Mutating a nanobody against a CarD family regulator

The nanobody covered a mostly helical surface, part hydrophobic and part charged, on a CarD family transcriptional regulator from Eubacteriales. The structures and effects on binding described here were a prediction model's presumably reasonable guesses, and none was measured.

Target, possibly one domain of the protein: MFQKGDFVVYGTVGVCRVEDITTLDMEGVSRDKLYYMLHPWYKENSTVYTPVDNEKAVIRSVLDRETALNLIEEIPALECFETDNDKQREEEYKKALKSCQCREWVRLIKTSYLRAMDRIAQGKKTTMVDDKYFKKAEEELYDELSVSLGIPVDRVKEYIQDRIEGKLIK

Starting nanobody: QVQLQESGGGLVQAGGSLRLSCAGSGRLDIYFAVAWFRQAPGKEREFVSSINWGDGRTVYRDSVKGRFTIARDNAANAVYLQMNSLKPEDTAVYYCAALGIFTRRFYWGQGTQVTVSS

The predicted pose of the binder on its target:
Amino acid sequence: MFQKGDFVVYGTVGVCRVEDITTLDMEGVSRDKLYYMLHPWYKENSTVYTPVDNEKAVIRSVLDRETALNLIEEIPALECFETDNDKQREEEYKKALKSCQCREWVRLIKTSYLRAMDRIAQGKKTTMVDDKYFKKAEEELYDELSVSLGIPVDRVKEYIQDRIEGKLIK
Amino acid sequence: QVQLQESGGGLVQAGGSLRLSCAGSGRLDIYFAVAWFRQAPGKEREFVSSINWGDGRTVYRDSVKGRFTIARDNAANAVYLQMNSLKPEDTAVYYCAALGIFTRRFYWGQGTQVTVSS
């Protein structure tokens, strides 16, 4: 059970802070049922309510610093998705995003990037599907690691690369 | 930042072969890929081939498929480009580049000249 002030990843909404745990006074809602009141951390003026006991919700804690650093060290070894066609690839991308797992987001990013290299070699543009999912996966990953590492979101990309290269950084 | 050094360039007659080498001062296996680019006088630098360091997957420019082969050697911390059936249009300075996973920045070598005489 999360506490007020906790940072969580809530489905495809992304990184949220738990602002309150409360009941709702609404028609058709039990006065005994508890909800998390979630505020998307990087989106202004948004509030999301989800039941505390929602078995269908994909919700988890933001990675702690140690786990985030271990993930970063694993990035070079994570394998791209193996896909046979555009339909299967989009299904893998959707699955990766909905999984709310940083490792799967990284795999999506690496897969879309490998495909971008191949298409450029053929004189082609990147695809809309790859671009769409790549952008969403980057956003979700960097938002989370920003919180986990305590660094500005616009510094996360360089931090990841510096860590992978073995540079001494805080 | 890795430092890359190309070698193996030179002058060769059309139909001949050359093997280019790209050696890294630091580990290459932490990059997403190592690629070869080339630049002829007065032209823009163009992609030739790449190898994904993790799974060994390769990509080739269509005009070099079947003639060029890219390979990696983890023990030597190097990448090679075997160039067969060379044509005068392959004449260029060949550059090795390492590609950062998330910065998407190329870290370039100094280049090696390949000249194919007719």

Numbering runs sequentially along each chain, with no antibody scheme. At the start, binder CDR1 lay against target K110, Y113, L114, I164 and E165, and CDR2 against target L114 and D118. CDR3 reached from target I75, Y142 and I160 across to Y113, M117 and F134. Each mutant was made from the best design so far, the incumbent, and compared with it.

1. With G to Y at position 100 and R to L at position 104, both in CDR3, predicted affinity fell. Binder G100 had only grazed target Y113 and Q161, while R104 had rested on target Y113 and F134. The mutant could not be placed reliably on the target. A ring may have been too large for the glycine's space, but the two mutations were not separated.

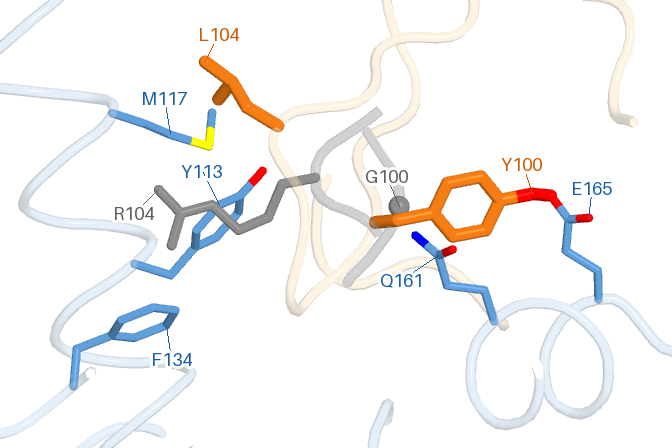
G to Y at position 100 and R to L at position 104 near target Y113, F134 and Q161, with old side chains gray, new ones orange and target residues blue. Each close-up shows one of several predicted models, with close polar atoms joined by dashes; the text follows the consensus of the predictions, so the two can differ.

2. Changing R to Y at position 57, in CDR2, reduced predicted binding. The arginine had lain against target L114, and with tyrosine the model found no dependable arrangement of the complex. A rigid, neutral ring perhaps could not stand in for a long, flexible, charged side chain.

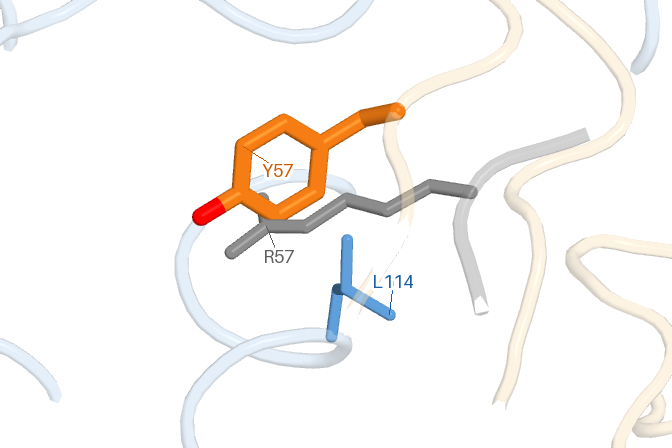
R to Y at position 57, beside target L114.

3. The mutant with F to I at position 102, in CDR3, outperformed the starting design in silico and became the incumbent. Isoleucine kept the ring's contacts with target I75, Y142, K157 and I160 but no longer reached I109 or L141. The backbones of binder residues 101 and 102 lost their hydrogen bonds to target Q161. Elsewhere, binder Q1 gained a backbone hydrogen bond to target E165, and framework F47 met target M117. A compact hydrophobic side chain may have let the whole nanobody settle better, even with less local contact.

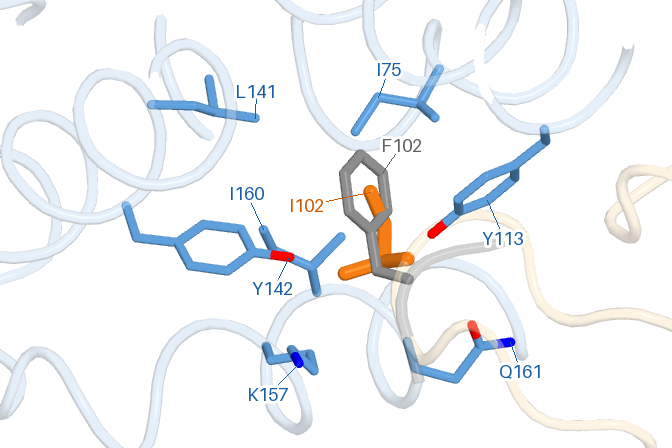
F to I at position 102, among target I75, L141, Y142, K157 and I160.

4. After R to Y at position 104, predicted affinity fell sharply. The binder's arginine had packed against the aromatic target residues Y113 and F134. Adding another ring might have seemed a natural match, yet it left no trustworthy model of the complex. The site may have needed a side chain able to bend along those rings.

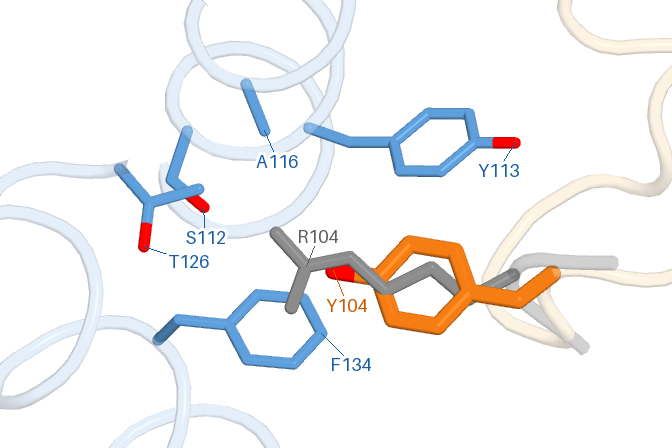
R to Y at position 104, near target S112, Y113 and F134.

5. I to V at position 101, in CDR3, improved predicted binding and was carried forward. Valine still touched target I75 and K110, while the contact with P76 and a backbone hydrogen bond to Y113 disappeared. Binder R104 picked up a hydrogen bond to target S112. Removing one carbon while keeping the branched shape possibly allowed a small, useful shift of the loop.

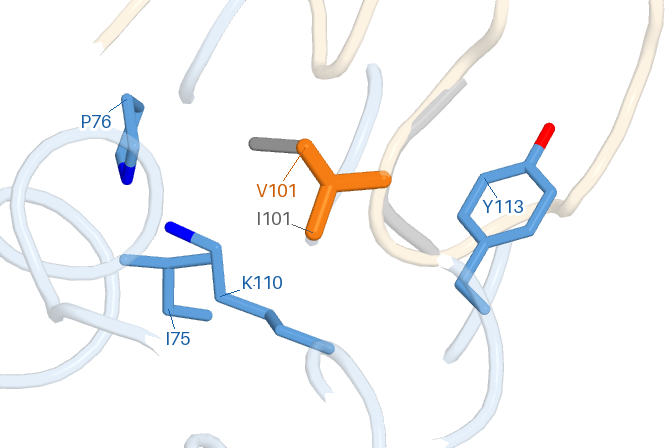
I to V at position 101, with target I75, P76, K110 and Y113.

6. The mutant carrying T to E at position 103, in CDR3, underperformed badly in silico. Threonine had sat against target K157 and Q161. Glutamate could in principle have paired with the lysine, but the mutant's placement became uncertain. A longer, charged side chain may have fitted poorly in a spot suited to threonine's short, branched one.

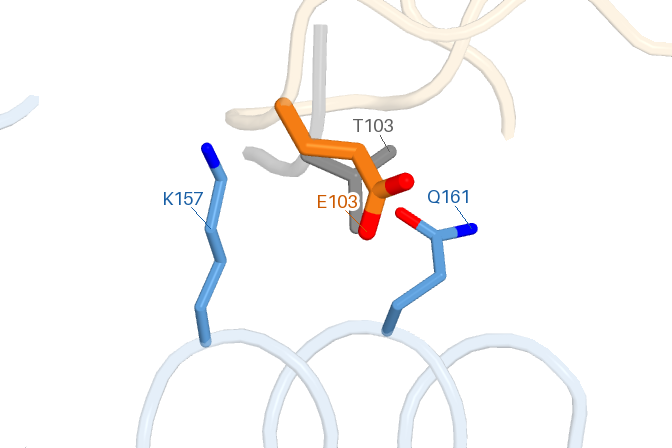
T to E at position 103, next to target K157 and Q161.

7. Together, I to L at position 102 and T to A at position 103 greatly reduced predicted binding. Binder I102 had nestled among target I75, Y142 and I160, and T103 against target K157 and Q161. No credible complex emerged. Both mutations removed a branch next to the backbone, which may have loosened the loop, though either alone could have caused the loss.

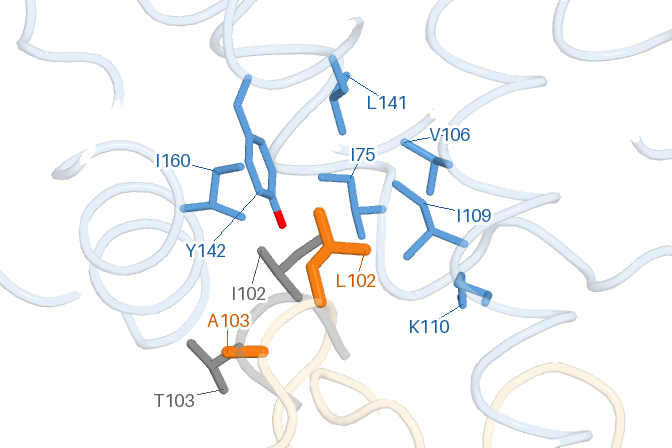
I to L at position 102 and T to A at position 103, with target I75, Y142 and I160.

8. Predicted affinity dropped steeply with R to K at position 27, in CDR1, and F to D at position 106, in CDR3. Binder R27 had made no lasting contact with the target, and F106 had merely brushed target Y113. Those slight contacts did not explain why the model could no longer position the nanobody. Losing the ring might have disturbed the support for CDR3, but neither mutation was tested alone.

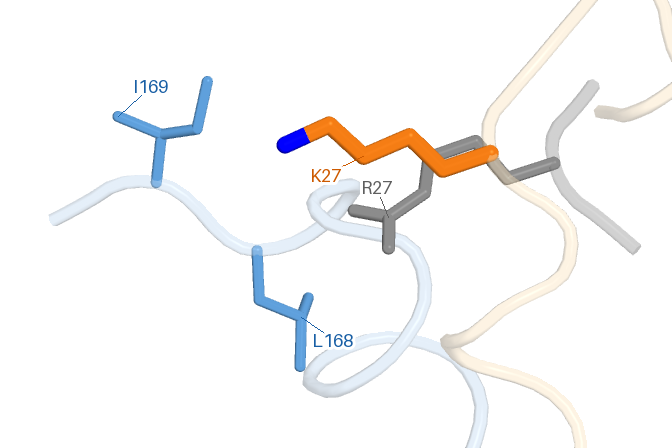
R to K at position 27, near target L168 and I169.

9. R to Y at position 104, now made in the incumbent carrying V101, again left predicted binding far weaker. Here the arginine had been hydrogen-bonded to target S112 as well as lying on Y113 and F134. The tyrosine mutant once more had no settled position, suggesting that the change at binder position 101 had not made the site any more welcoming to this ring.

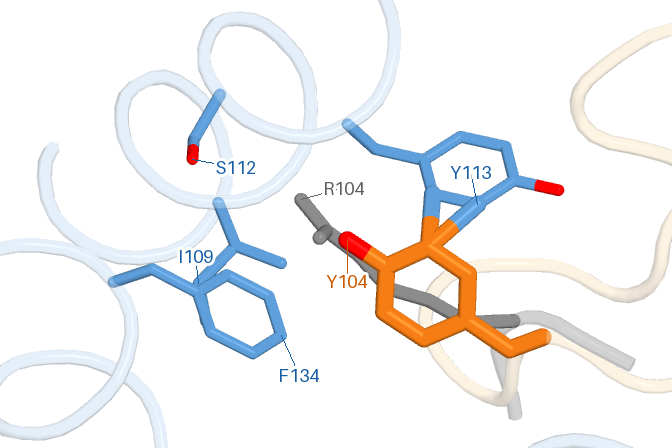
R to Y at position 104, with target I109, S112, Y113 and F134.

10. With G to V at position 54, in CDR2, predicted affinity rose, giving a new incumbent. Glycine had made no consistent contact, whereas valine packed against target A77. The likely benefit was a small hydrophobic contact on a previously unused edge of the site.

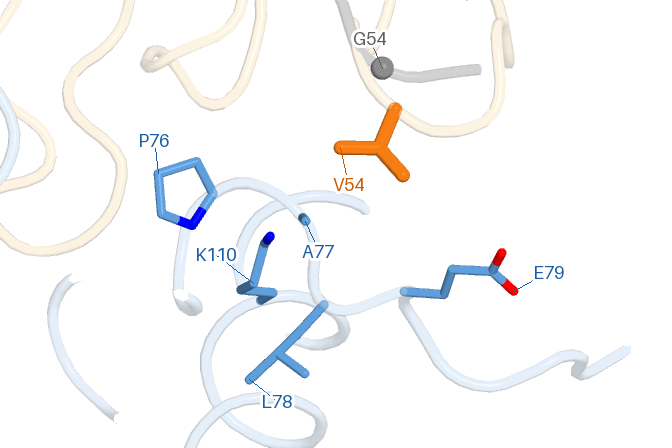
G to V at position 54, beside target P76, A77, L78 and E79.

11. The mutant with I to V at position 30, in CDR1, underperformed the incumbent in silico. The shorter side chain still reached target I164 but lost E165, which binder Y31 now touched. Farther away, binder R104 lost its hydrogen bonds to target S112 and the backbone of I109. The extra carbon of isoleucine apparently helped hold the interface in register.

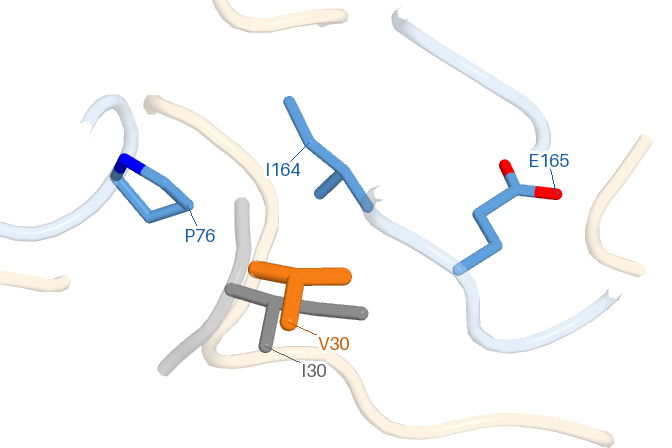
I to V at position 30, near target I164 and E165.

12. Combining V to L at position 54 with I to F at position 102 made predicted affinity fall a long way. Leucine added target E79 to the contact with A77, and phenylalanine regained target I109 and a backbone hydrogen bond to Q161. Binder V59 met target D118, but binder F47 left target I120 and V101 left target K110. Binder R104 traded its bond to the target I109 backbone for a salt bridge with E138, and came close to the like charge of target K157. The bulkier pair seemed to have shifted the interface unfavorably. That agreed with mutant 3, although the leucine's share was unknown.

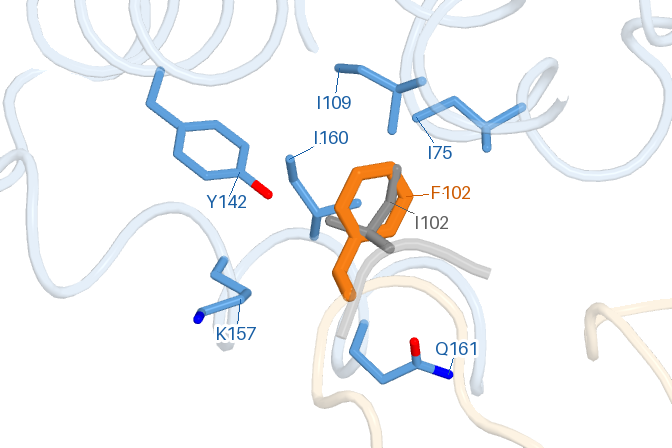
I to F at position 102, among target I75, I109, Y142, K157, I160 and Q161.

13. F to L at position 32, in CDR1, left predicted binding essentially unchanged, and the incumbent stayed. Leucine preserved the packing on target K110, Y113 and L114 but let go of C80. Binder N52 and F106 gained contact with target L114 and M117, respectively, while binder F47, R57 and R104 lost contact with target I120, L114 and the I109 backbone. Hydrophobic bulk at position 32 appeared to matter more than an aromatic ring.

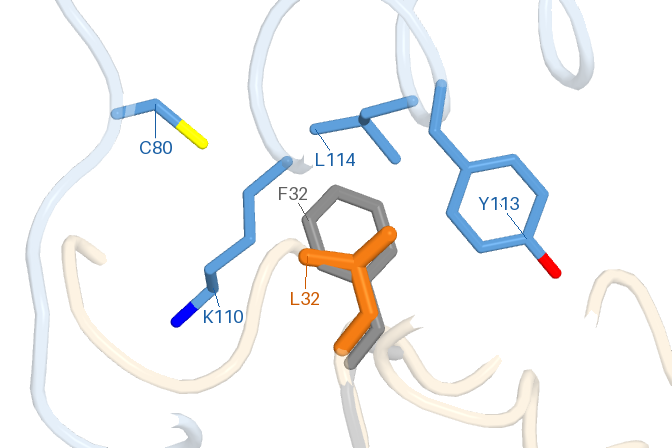
F to L at position 32, with target C80, K110, Y113 and L114.

14. R to S at position 57 reduced predicted binding severely. In this incumbent, the binder's arginine had formed a salt bridge with target E82 while lying against L114. Serine was uncharged and much shorter, and the complex could not be modelled with confidence. Taken with the tyrosine mutant, this suggested that the position needed arginine's reach, its charge, or both.

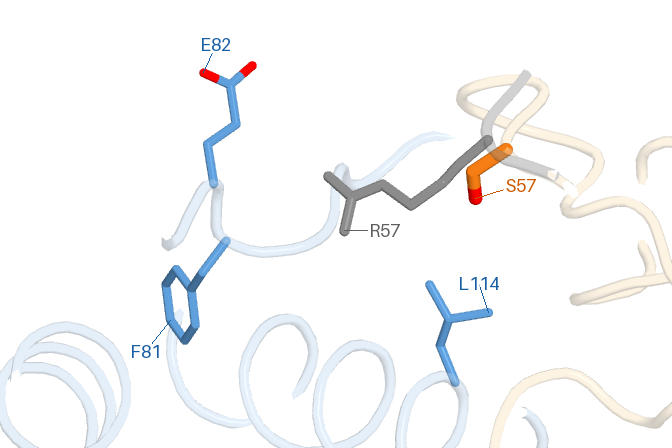
R to S at position 57, near target F81, E82 and L114.

15. The mutant with L to V at position 99 and R to M at position 104 outperformed the incumbent in silico and replaced it. Binder L99 had covered target Y113 and M117, and valine withdrew from both. Methionine packed on those same residues, giving up the arginine's contact with target F134 and its hydrogen bonds to S112 and the I109 backbone. Binder Y31, V59 and V101 gained contact with target E165, D118 and I164, respectively, while F32 left target C80. The flexible, nonpolar methionine may have filled space vacated at position 99, so the gain could be credited only to the pair.

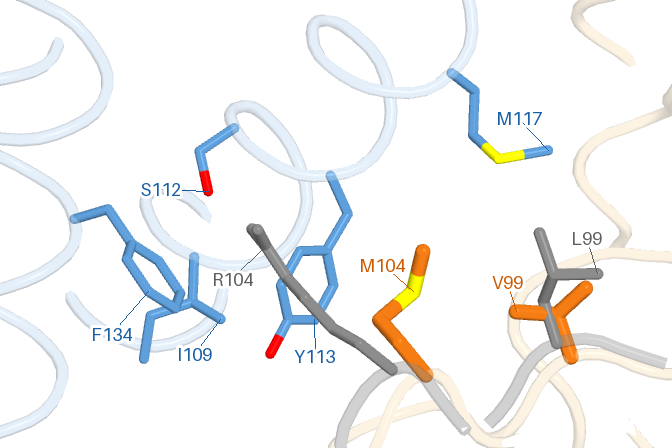
L to V at position 99 and R to M at position 104, near target S112, Y113, M117 and F134.

Mutant 15 was the best design overall, with a confidently modelled interface and predicted binding far better than at the start. It carried V54, V99, V101, I102 and M104.

Final nanobody: QVQLQESGGGLVQAGGSLRLSCAGSGRLDIYFAVAWFRQAPGKEREFVSSINWVDGRTVYRDSVKGRFTIARDNAANAVYLQMNSLKPEDTAVYYCAAVGVITMRFYWGQGTQVTVSS

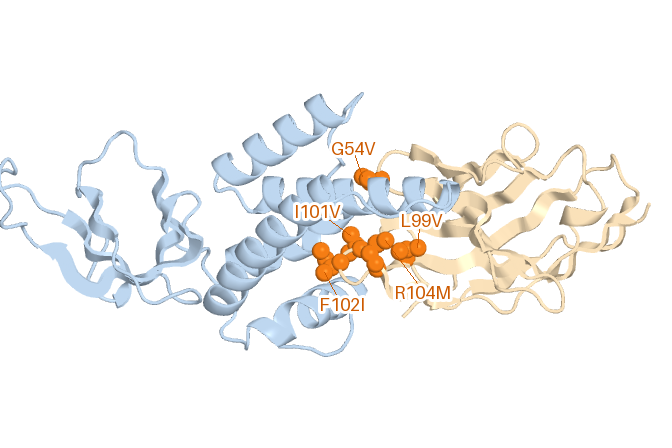
The final complex, with the target pale blue, the binder pale orange and side chains that differ from the start as orange spheres.

For this target, the predictions favored compact, branched side chains in CDR3: V101 against target I75, K110 and I164, I102 against target I75, K157 and I160, and T103 against target K157 and Q161. The backbones of all three hydrogen-bonded to target Q161 in the final model. The target patch at Y113 and M117 suited a flexible, hydrophobic M104, at least alongside V99.

Around that core, the predictions favored isoleucine at binder position 30 against target I164, phenylalanine or leucine at 32 against target Y113 and L114, valine at 54 against target A77, and arginine at 57 near target F81, E82 and L114. The final model also had hydrogen bonds from binder Y31 and Y107 to target E165, a salt bridge from binder R105 to target E158, and packing by binder F47 and V59 near target M117 and D118, though none of these binder positions was varied.

The predictions argued against phenylalanine at binder position 102, glutamate at 103, tyrosine at 104, tyrosine or serine at 57, and valine at 30. Y100, L104, L102, A103, K27, D106 and L54 appeared only in losing pairs, so their individual effects remained uncertain. Overall, the predictions favored a close fit of modest side chains over added bulk in CDR3.